How does a binder grip a surface where oily side chains lie among charges of both signs? Covering the oily groups releases water, but covering a charge is costly unless it finds a partner. That is the problem posed by the strands and helices of our target, a virulence factor domain-containing protein from Pseudomonadota.

The target sequence: MARVQILRWQEIPSMVEARDDSDTKKIQLSDRFQALIDEAAMRRELAGTDAYLEEWNKSPAEEREGSAVDVVKEVAEQIEAQFVEIRDQALK

Our starting binder, a nanobody: EVQLVESGGGLVQPGGSLRLSCAASGFTVSKYSMGWFRQAPGQEREFVALIFAPFDDTDYSDSARGRFTISRDNAKNTVYLQMNSLKPEDTGVYFCAASRKGYRTRAKYYDYWGQGTQVTVSS

The two are predicted to dock like this:
Amino acid sequence: MARVQILRWQEIPSMVEARDDSDTKKIQLSDRFQALIDEAAMRRELAGTDAYLEEWNKSPAEEREGSAVDVVKEVAEQIEAQFVEIRDQALK
Amino acid sequence: EVQLVESGGGLVQPGGSLRLSCAASGFTVSKYSMGWFRQAPGQEREFVALIFAPFDDTDYSDSARGRFTISRDNAKNTVYLQMNSLKPEDTGVYFCAASRKGYRTRAKYYDYWGQGTQVTVSS
Repeated sequence: MARVQILRWQEIPSMVEARDDSDTKKIQLSDRFQALIDEAAMRRELAGTDAYLEEWNKSPAEEREGSAVDVVKEVAEQIEAQFVEIRDQALK
Repeated sequence: EVQLVESGGGLVQPGGSLRLSCAASGFTVSKYSMGWFRQAPGQEREFVALIFAPFDDTDYSDSARGRFTISRDNAKNTVYLQMNSLKPEDTGVYFCAASRKGYRTRAKYYDYWGQGTQVTVSS
């Protein structure tokens, strides 16, 4: 079993972290997610402000079957596959 | 005006230790992601370590993990890199960097850079 958390800016994911008894593994999502955060921050009038930094958060932890290394990769791939939906919702 | 000034580099034997300092002015280190990068001659800057401000989360390159420790002293507005068990492949110029883009290990996301401090690991 591994525990998974997602580092987000507001609702937009940035990095996936998975922990098991032995290890912690982290995957940064592709550059397009940071570009999306930049766009959303600009539209929401937070870009370049201290308030922008206050919007970083971690999702509630979730348990998944598998090792940290396998789970972190699987979750990151799932989020990458959802990019268009995530972008469309963030920029609505 | 933002400035980052590294210090603490030098010549050290393999297995030795160095502590690098990065003094910041013009901004508050506790509000930024702070990172250390290194560059060997003819190479691109390589991620070494970061400390992510909102949570004090740290991350390391595979080569640094277990040997290097990044830390922050908010009262001195300074970030440190403790480097232990140094190896010849750690030789390079070490740069302190700051990012407003959050938790990123790629150099292109860092907005402010110091001038670097030389670390040489040689017998």

Nothing here has been assayed; every structure and every effect on binding is a model's prediction. Numbering runs sequentially along each chain, without an antibody scheme, and CDR1 to CDR3 are the nanobody's binding loops. Each variant is built on and compared with the best design so far, the current lead.

## F55V and Y109L

The binder's F55, in CDR2, rests against target L7, W56, N57 and K58, while its Y109, in CDR3, hydrogen-bonds to target D31 and touches Q34. Would dropping F55V with Y109L mean missing a better binder?

No, predicted binding is about the same, so we keep the starting design. Valine still reaches L7 and W56, while leucine makes no lasting contact. Neither ring seems essential.

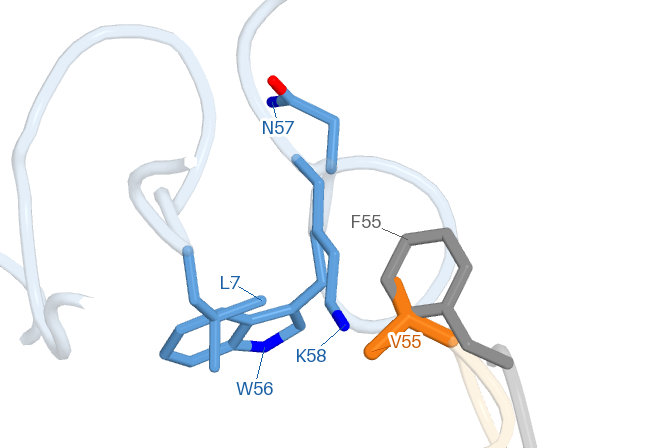
F55V beside target L7, W56, N57 and K58, with the old side chain gray, the new one orange and the target's residues blue. Dashes in these pictures mark polar contacts in a single prediction; the description keeps to bonds found in a majority of the models.

## K31Y and K101H

Two binder lysines form salt bridges, K31 in CDR1 with target D50 and K101 in CDR3 with target D38. Is K31Y with K101H bad news for binding?

No, the prediction is neutral, and the current lead stays. Tyrosine only grazes target D50 and L53, but histidine hydrogen-bonds to D38, perhaps partly replacing that bridge.

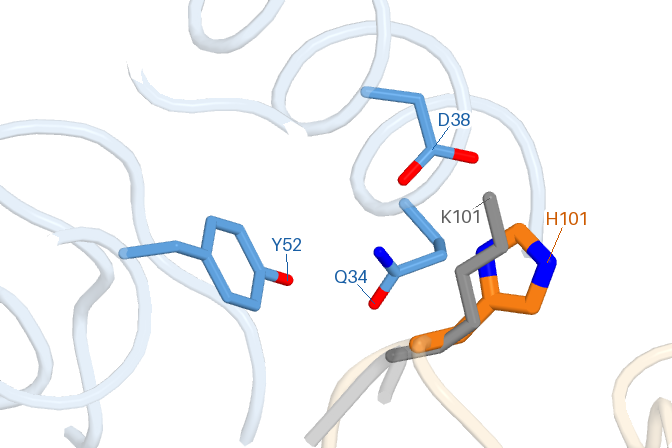
K101H near target Q34, D38 and Y52.

## D57S

In CDR2, the binder's D57 pairs with target K58 but sits near another acid, target E17. What verdict would you give D57S?

Unfavourable: predicted binding goes down. Serine offers K58 only a hydrogen bond, which suggests that the salt bridge is worth more than any relief from repulsion.

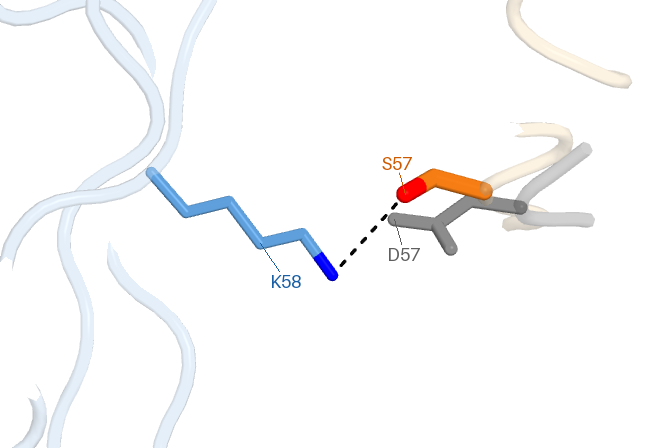
D57S beside target K58.

## F55L and K101R

The binder's F55 spans target L7 and W56 through K58, and its K101 pairs with target D38. Can you tell me whether F55L with K101R improves affinity?

Yes, predicted affinity improves, and this becomes the current lead. Leucine lies against N57 and K58, arginine keeps the D38 bridge, and binder D57 gains a bridge to target K26. That extra pairing may help, but we cannot credit either mutation alone.

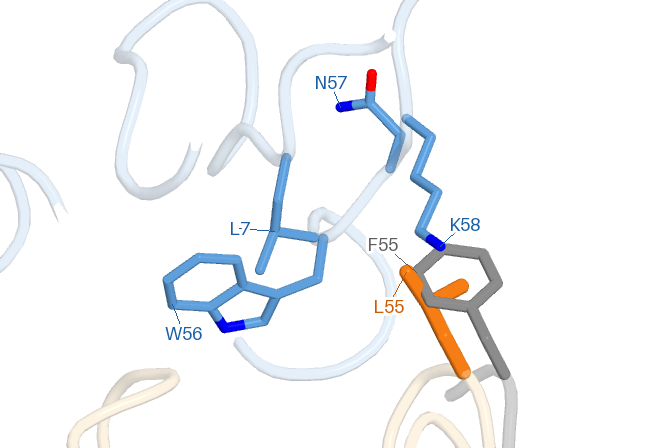
F55L among target L7, W56, N57 and K58.

## R101N and T105D

The binder's R101 now holds target D38, while its T105, also in CDR3, meets target Q28 through packing and a backbone hydrogen bond. Would we miss a better binder by discarding R101N with T105D?

No, discard it; modelled binding declines. Aspartate preserves the Q28 contacts, but asparagine gives up D38 and makes a backbone hydrogen bond to target Q34. The lost bridge and the added negative charge are both plausible causes.

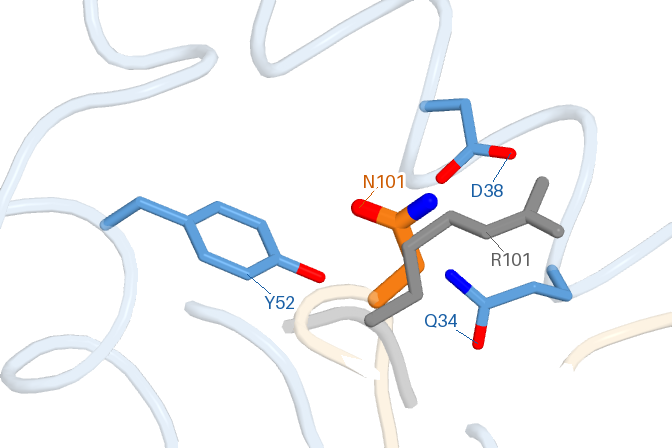
R101N near target Q34, D38 and Y52.

## D57Y and T58A

The binder's D57 bridges target K26 and K58, and neighbouring T58 makes a backbone hydrogen bond to K26. Does D57Y with T58A spell trouble?

Yes, predicted binding suffers badly. Tyrosine touches both lysines and hydrogen-bonds to target E17 and K26, while alanine scarcely reaches K26. The new contacts apparently cannot replace the old, even with binder D59 now bridging to K26.

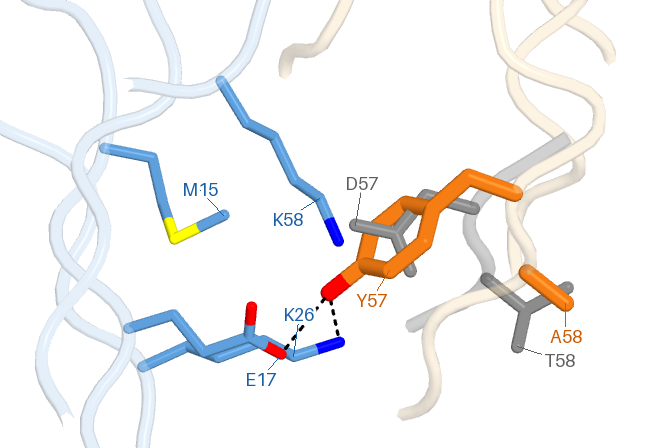
D57Y and T58A with target M15, E17, K26 and K58.

## R101K and G102F

Beside the bridge from binder R101 to target D38, the binder's G102 just brushes target Q34, Y52 and W56. How would you judge R101K with G102F?

Unfavourably, because computed binding goes down. Lysine keeps the bridge, phenylalanine gains no firm contact, and binder R100 loses its hydrogen bond to the backbone of target T49. Replacing a flexible glycine may disturb the loop, though this pair cannot establish that.

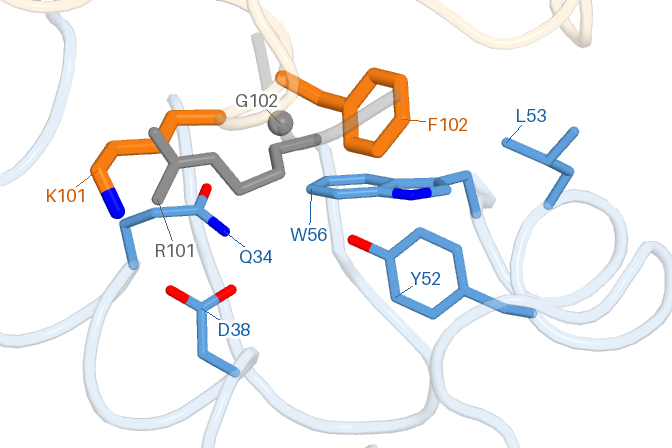
G102F and R101K near target Q34, D38, Y52, L53 and W56.

## D57W and R100Y

The binder's D57 holds two target lysines, while its R100, in CDR3, bonds to the backbone of target T49 and pairs with target D50. Does D57W with R100Y raise affinity?

No, predicted affinity drops sharply. Tryptophan leans on target L7 and K58, and tyrosine only skims target Y52 and L53. Both positions lose salt bridges, for which this packing is probably poor compensation.

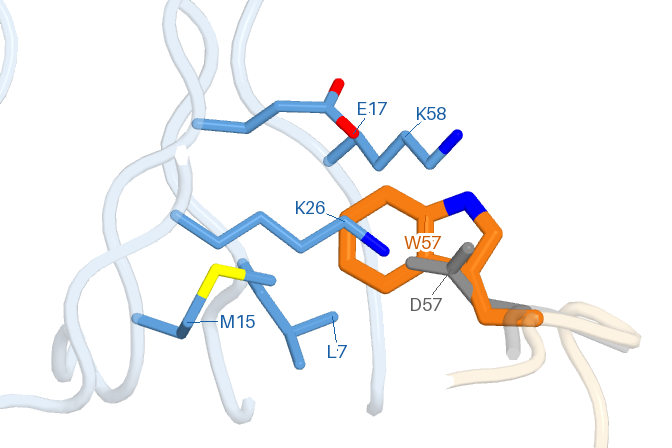
D57W among target L7, M15, E17, K26 and K58.

## R101Y and Y103V

In CDR3, R101 pairs with target D38, and Y103 covers target L7, M15 and Q28 while hydrogen-bonding to K26. If we pass over R101Y with Y103V, do we lose a better binder?

No, modelled binding declines steeply. The new tyrosine hardly meets D38, and valine keeps L7 and M15 but loses the bond to K26. Either lost polar contact could contribute.

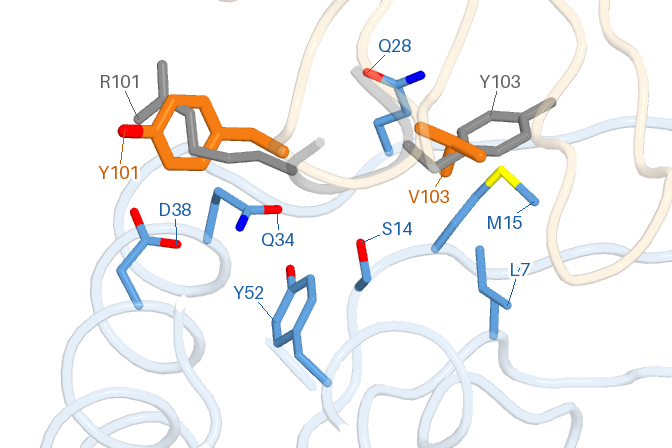
Y103V and R101Y with target L7, M15, Q28, Q34 and D38.

## L55E

The binder's L55 lies against target N57 and K58. Frankly, is L55E bad news?

No, it is good news: predicted binding rises, and this becomes the current lead. Glutamate forms a salt bridge with K58, so a complementary charge seems to suit this spot better than an oily group. Contacts in CDR1 also shift, with binder K31 switching from target D50 to E54 and binder Y32 settling against target L53.

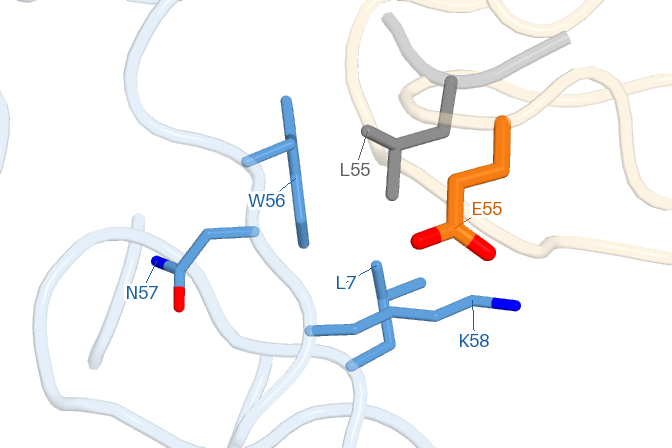
L55E beside target L7, W56, N57 and K58.

## R100F

The binder's R100 now stretches along target G48, Y52 and L53, with hydrogen bonds to the backbone of T49 and, through its own backbone, to W56. What is your verdict on R100F?

Strongly unfavourable; computed binding falls a long way. Phenylalanine retains only Y52 and the W56 bond. Arginine probably fits because it combines a long stem for packing with a tip that donates hydrogen bonds.

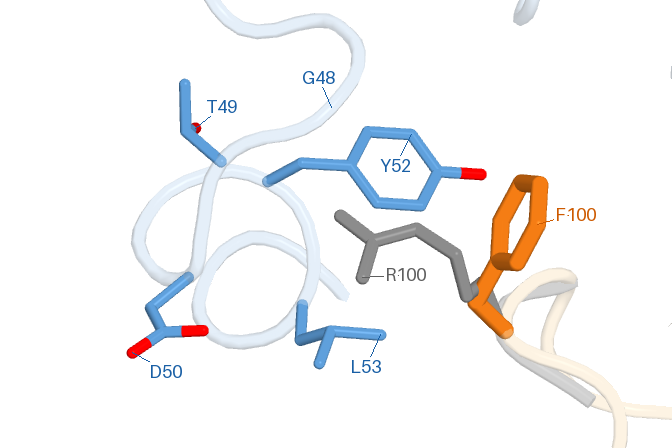
R100F near target G48, T49, D50, Y52 and L53.

## V29F and R104Q

The binder's V29, in CDR1, has no stable contact with the target, whereas its R104, in CDR3, hydrogen-bonds to target S14, Q28 and Q34. Would you expect V29F with R104Q to improve affinity?

It does in the prediction, and both mutations join the current lead. Glutamine bonds to Q28 and Q34, and phenylalanine makes no lasting contact. Binder R106 trades its bridge with target D31 for packing against Q28 and D31 and a bond to the backbone of target L29. That rearrangement might help, but the contacts give no clear explanation.

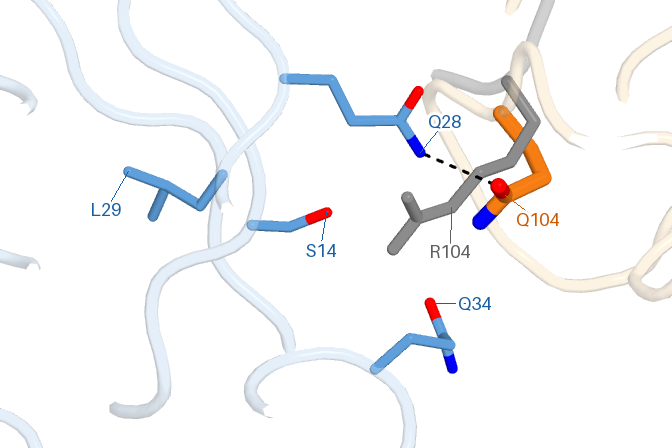
R104Q with target S14, Q28, L29 and Q34.

## D59Q

In CDR2, the binder's D59 nestles against target K26. Would leaving D59Q off the panel cost us a better binder?

No, leave it off; predicted binding is far weaker. Glutamine only grazes K26, and binder F52 loses that lysine too. A nearby negative charge may help hold K26 in place, even without a direct salt bridge.

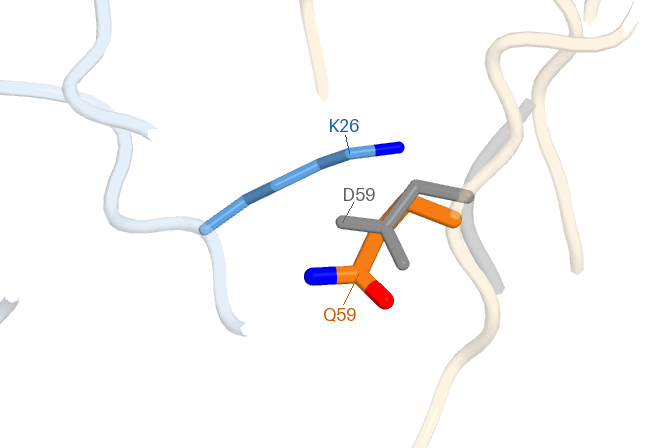
D59Q beside target K26.

## R101K

The binder's R101 touches target Q34 and bridges to D38. Is R101K on its own harmful?

No, modelled binding is about level, and the current lead keeps arginine. Lysine makes both contacts, so either positive side chain seems adequate. This points to G102F as the liability in the earlier pair, although the surrounding sequence has since changed.

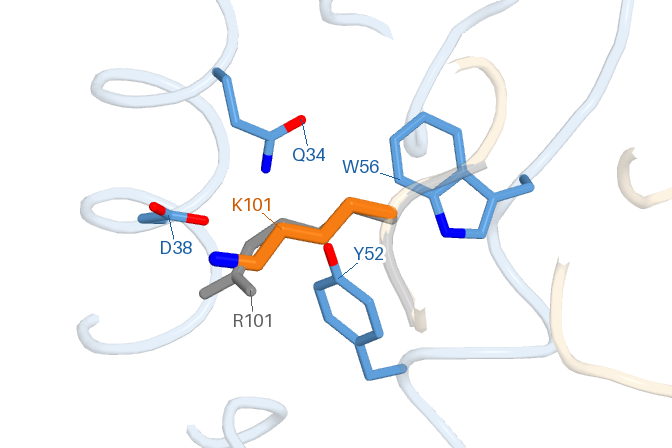
R101K near target Q34, D38, Y52 and W56.

## F52I

The ring of binder F52, in CDR2, sits against target L7, M15 and K26. How would you rate F52I?

Unfavourable, as predicted binding goes down. Isoleucine makes no sustained contact, and binder D57 loses its bridge to K26. Being oily is apparently insufficient without the ring's reach and shape.

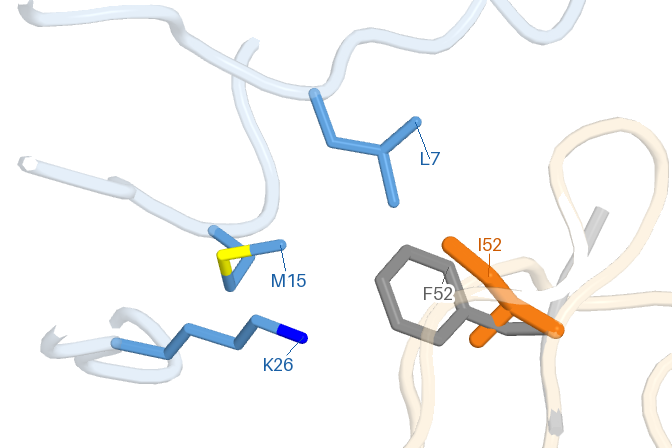
F52I with target L7, M15 and K26.

## Q104R

The binder's Q104 hydrogen-bonds to target Q28 and Q34. Can anyone say whether going back, with Q104R, improves affinity?

It does not; computed affinity is steady, and glutamine stays. Arginine bonds to target S14 and Q34, so both side chains find polar partners. Since binder F29 remains, the earlier gain may owe more to V29F, perhaps through the shape of CDR1.

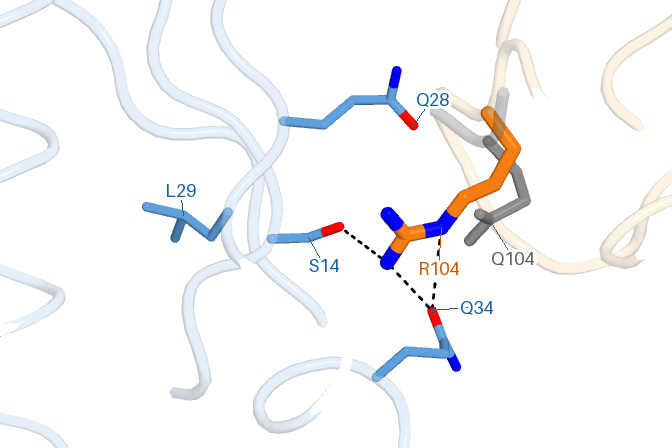
Q104R with target S14, Q28, L29 and Q34.

## D59Q and Y103D

The binder's D59 and Y103 both touch target K26, and the tyrosine also covers target M15 and Q28. Would setting aside D59Q with Y103D mean overlooking a better binder?

No, predicted binding declines greatly. Glutamine still meets K26, and aspartate keeps M15 and makes a backbone bond to Q28, but binder F52 loses M15 and K26. D59Q alone already brings a large predicted loss, so the share due to Y103D is unclear.

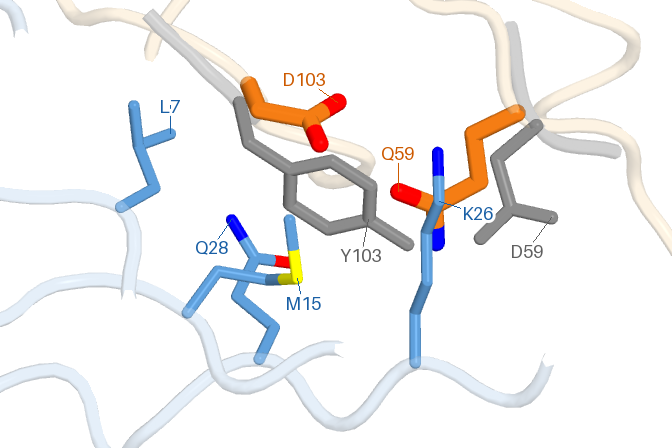
Y103D and D59Q near target L7, M15, K26 and Q28.

## R101P and Y103F

The binder's R101 engages target Q34 and D38, and its Y103 lies across target M15, K26 and Q28. Is R101P with Y103F bad news?

Yes, modelled binding suffers severely. Phenylalanine preserves the ring's packing, while proline leaves D38 for target Y52, L53 and W56. Proline's rigidity and lack of charge are the likelier causes, though the missing tyrosine hydroxyl could matter too.

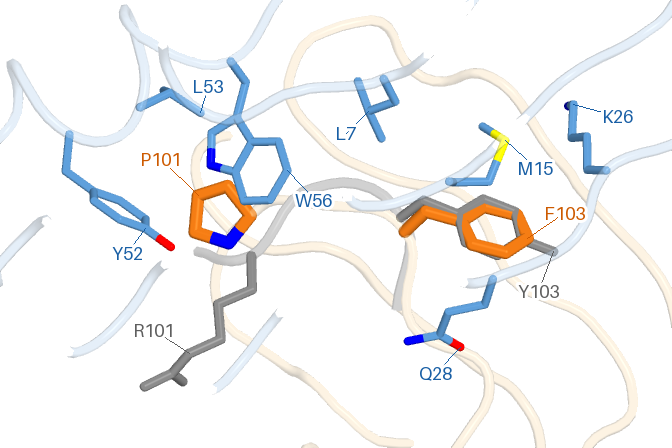
Y103F and R101P with target M15, K26, Q28, Y52, L53 and W56.

## What does this target want?

The best design overall carries V29F, F55E, K101R and R104Q. It is predicted to bind far better than the start, with a confidently modelled interface.

Its sequence: EVQLVESGGGLVQPGGSLRLSCAASGFTFSKYSMGWFRQAPGQEREFVALIFAPEDDTDYSDSARGRFTISRDNAKNTVYLQMNSLKPEDTGVYFCAASRRGYQTRAKYYDYWGQGTQVTVSS

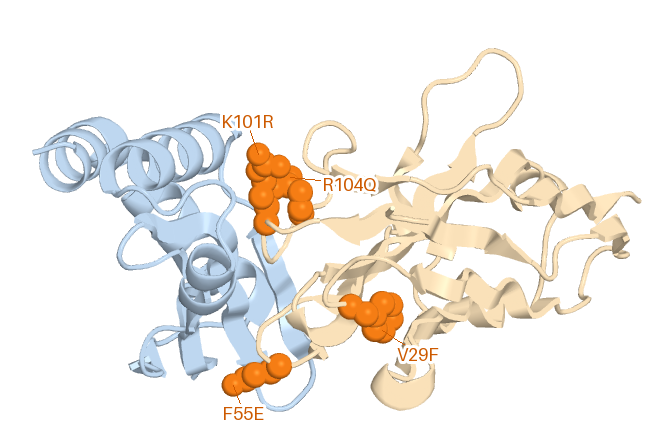
The whole final complex, with the target pale blue, the binder pale orange and side chains that differ from the start as orange spheres.

In CDR2, the predictions favour acids at binder positions 55, 57 and 59, facing target K26 and K58, and an aromatic ring at 52 over target L7 and M15. In CDR3, they favour arginine at 100 to reach the backbone of target T49, and arginine or lysine at 101 for target D38. Binder Y103 covers target M15, K26 and Q28, though no variant tests it alone. Binder position 104 accepts glutamine or arginine beside target Q34, and phenylalanine at binder position 29 may help indirectly.

The predictions argue against neutralising binder D57 or D59, shrinking F52, replacing R100 with a ring and, less certainly, putting bulk at 102 or proline at 101. Across this site, they generally favour matched charges and hydrogen bonds over added aromatic bulk.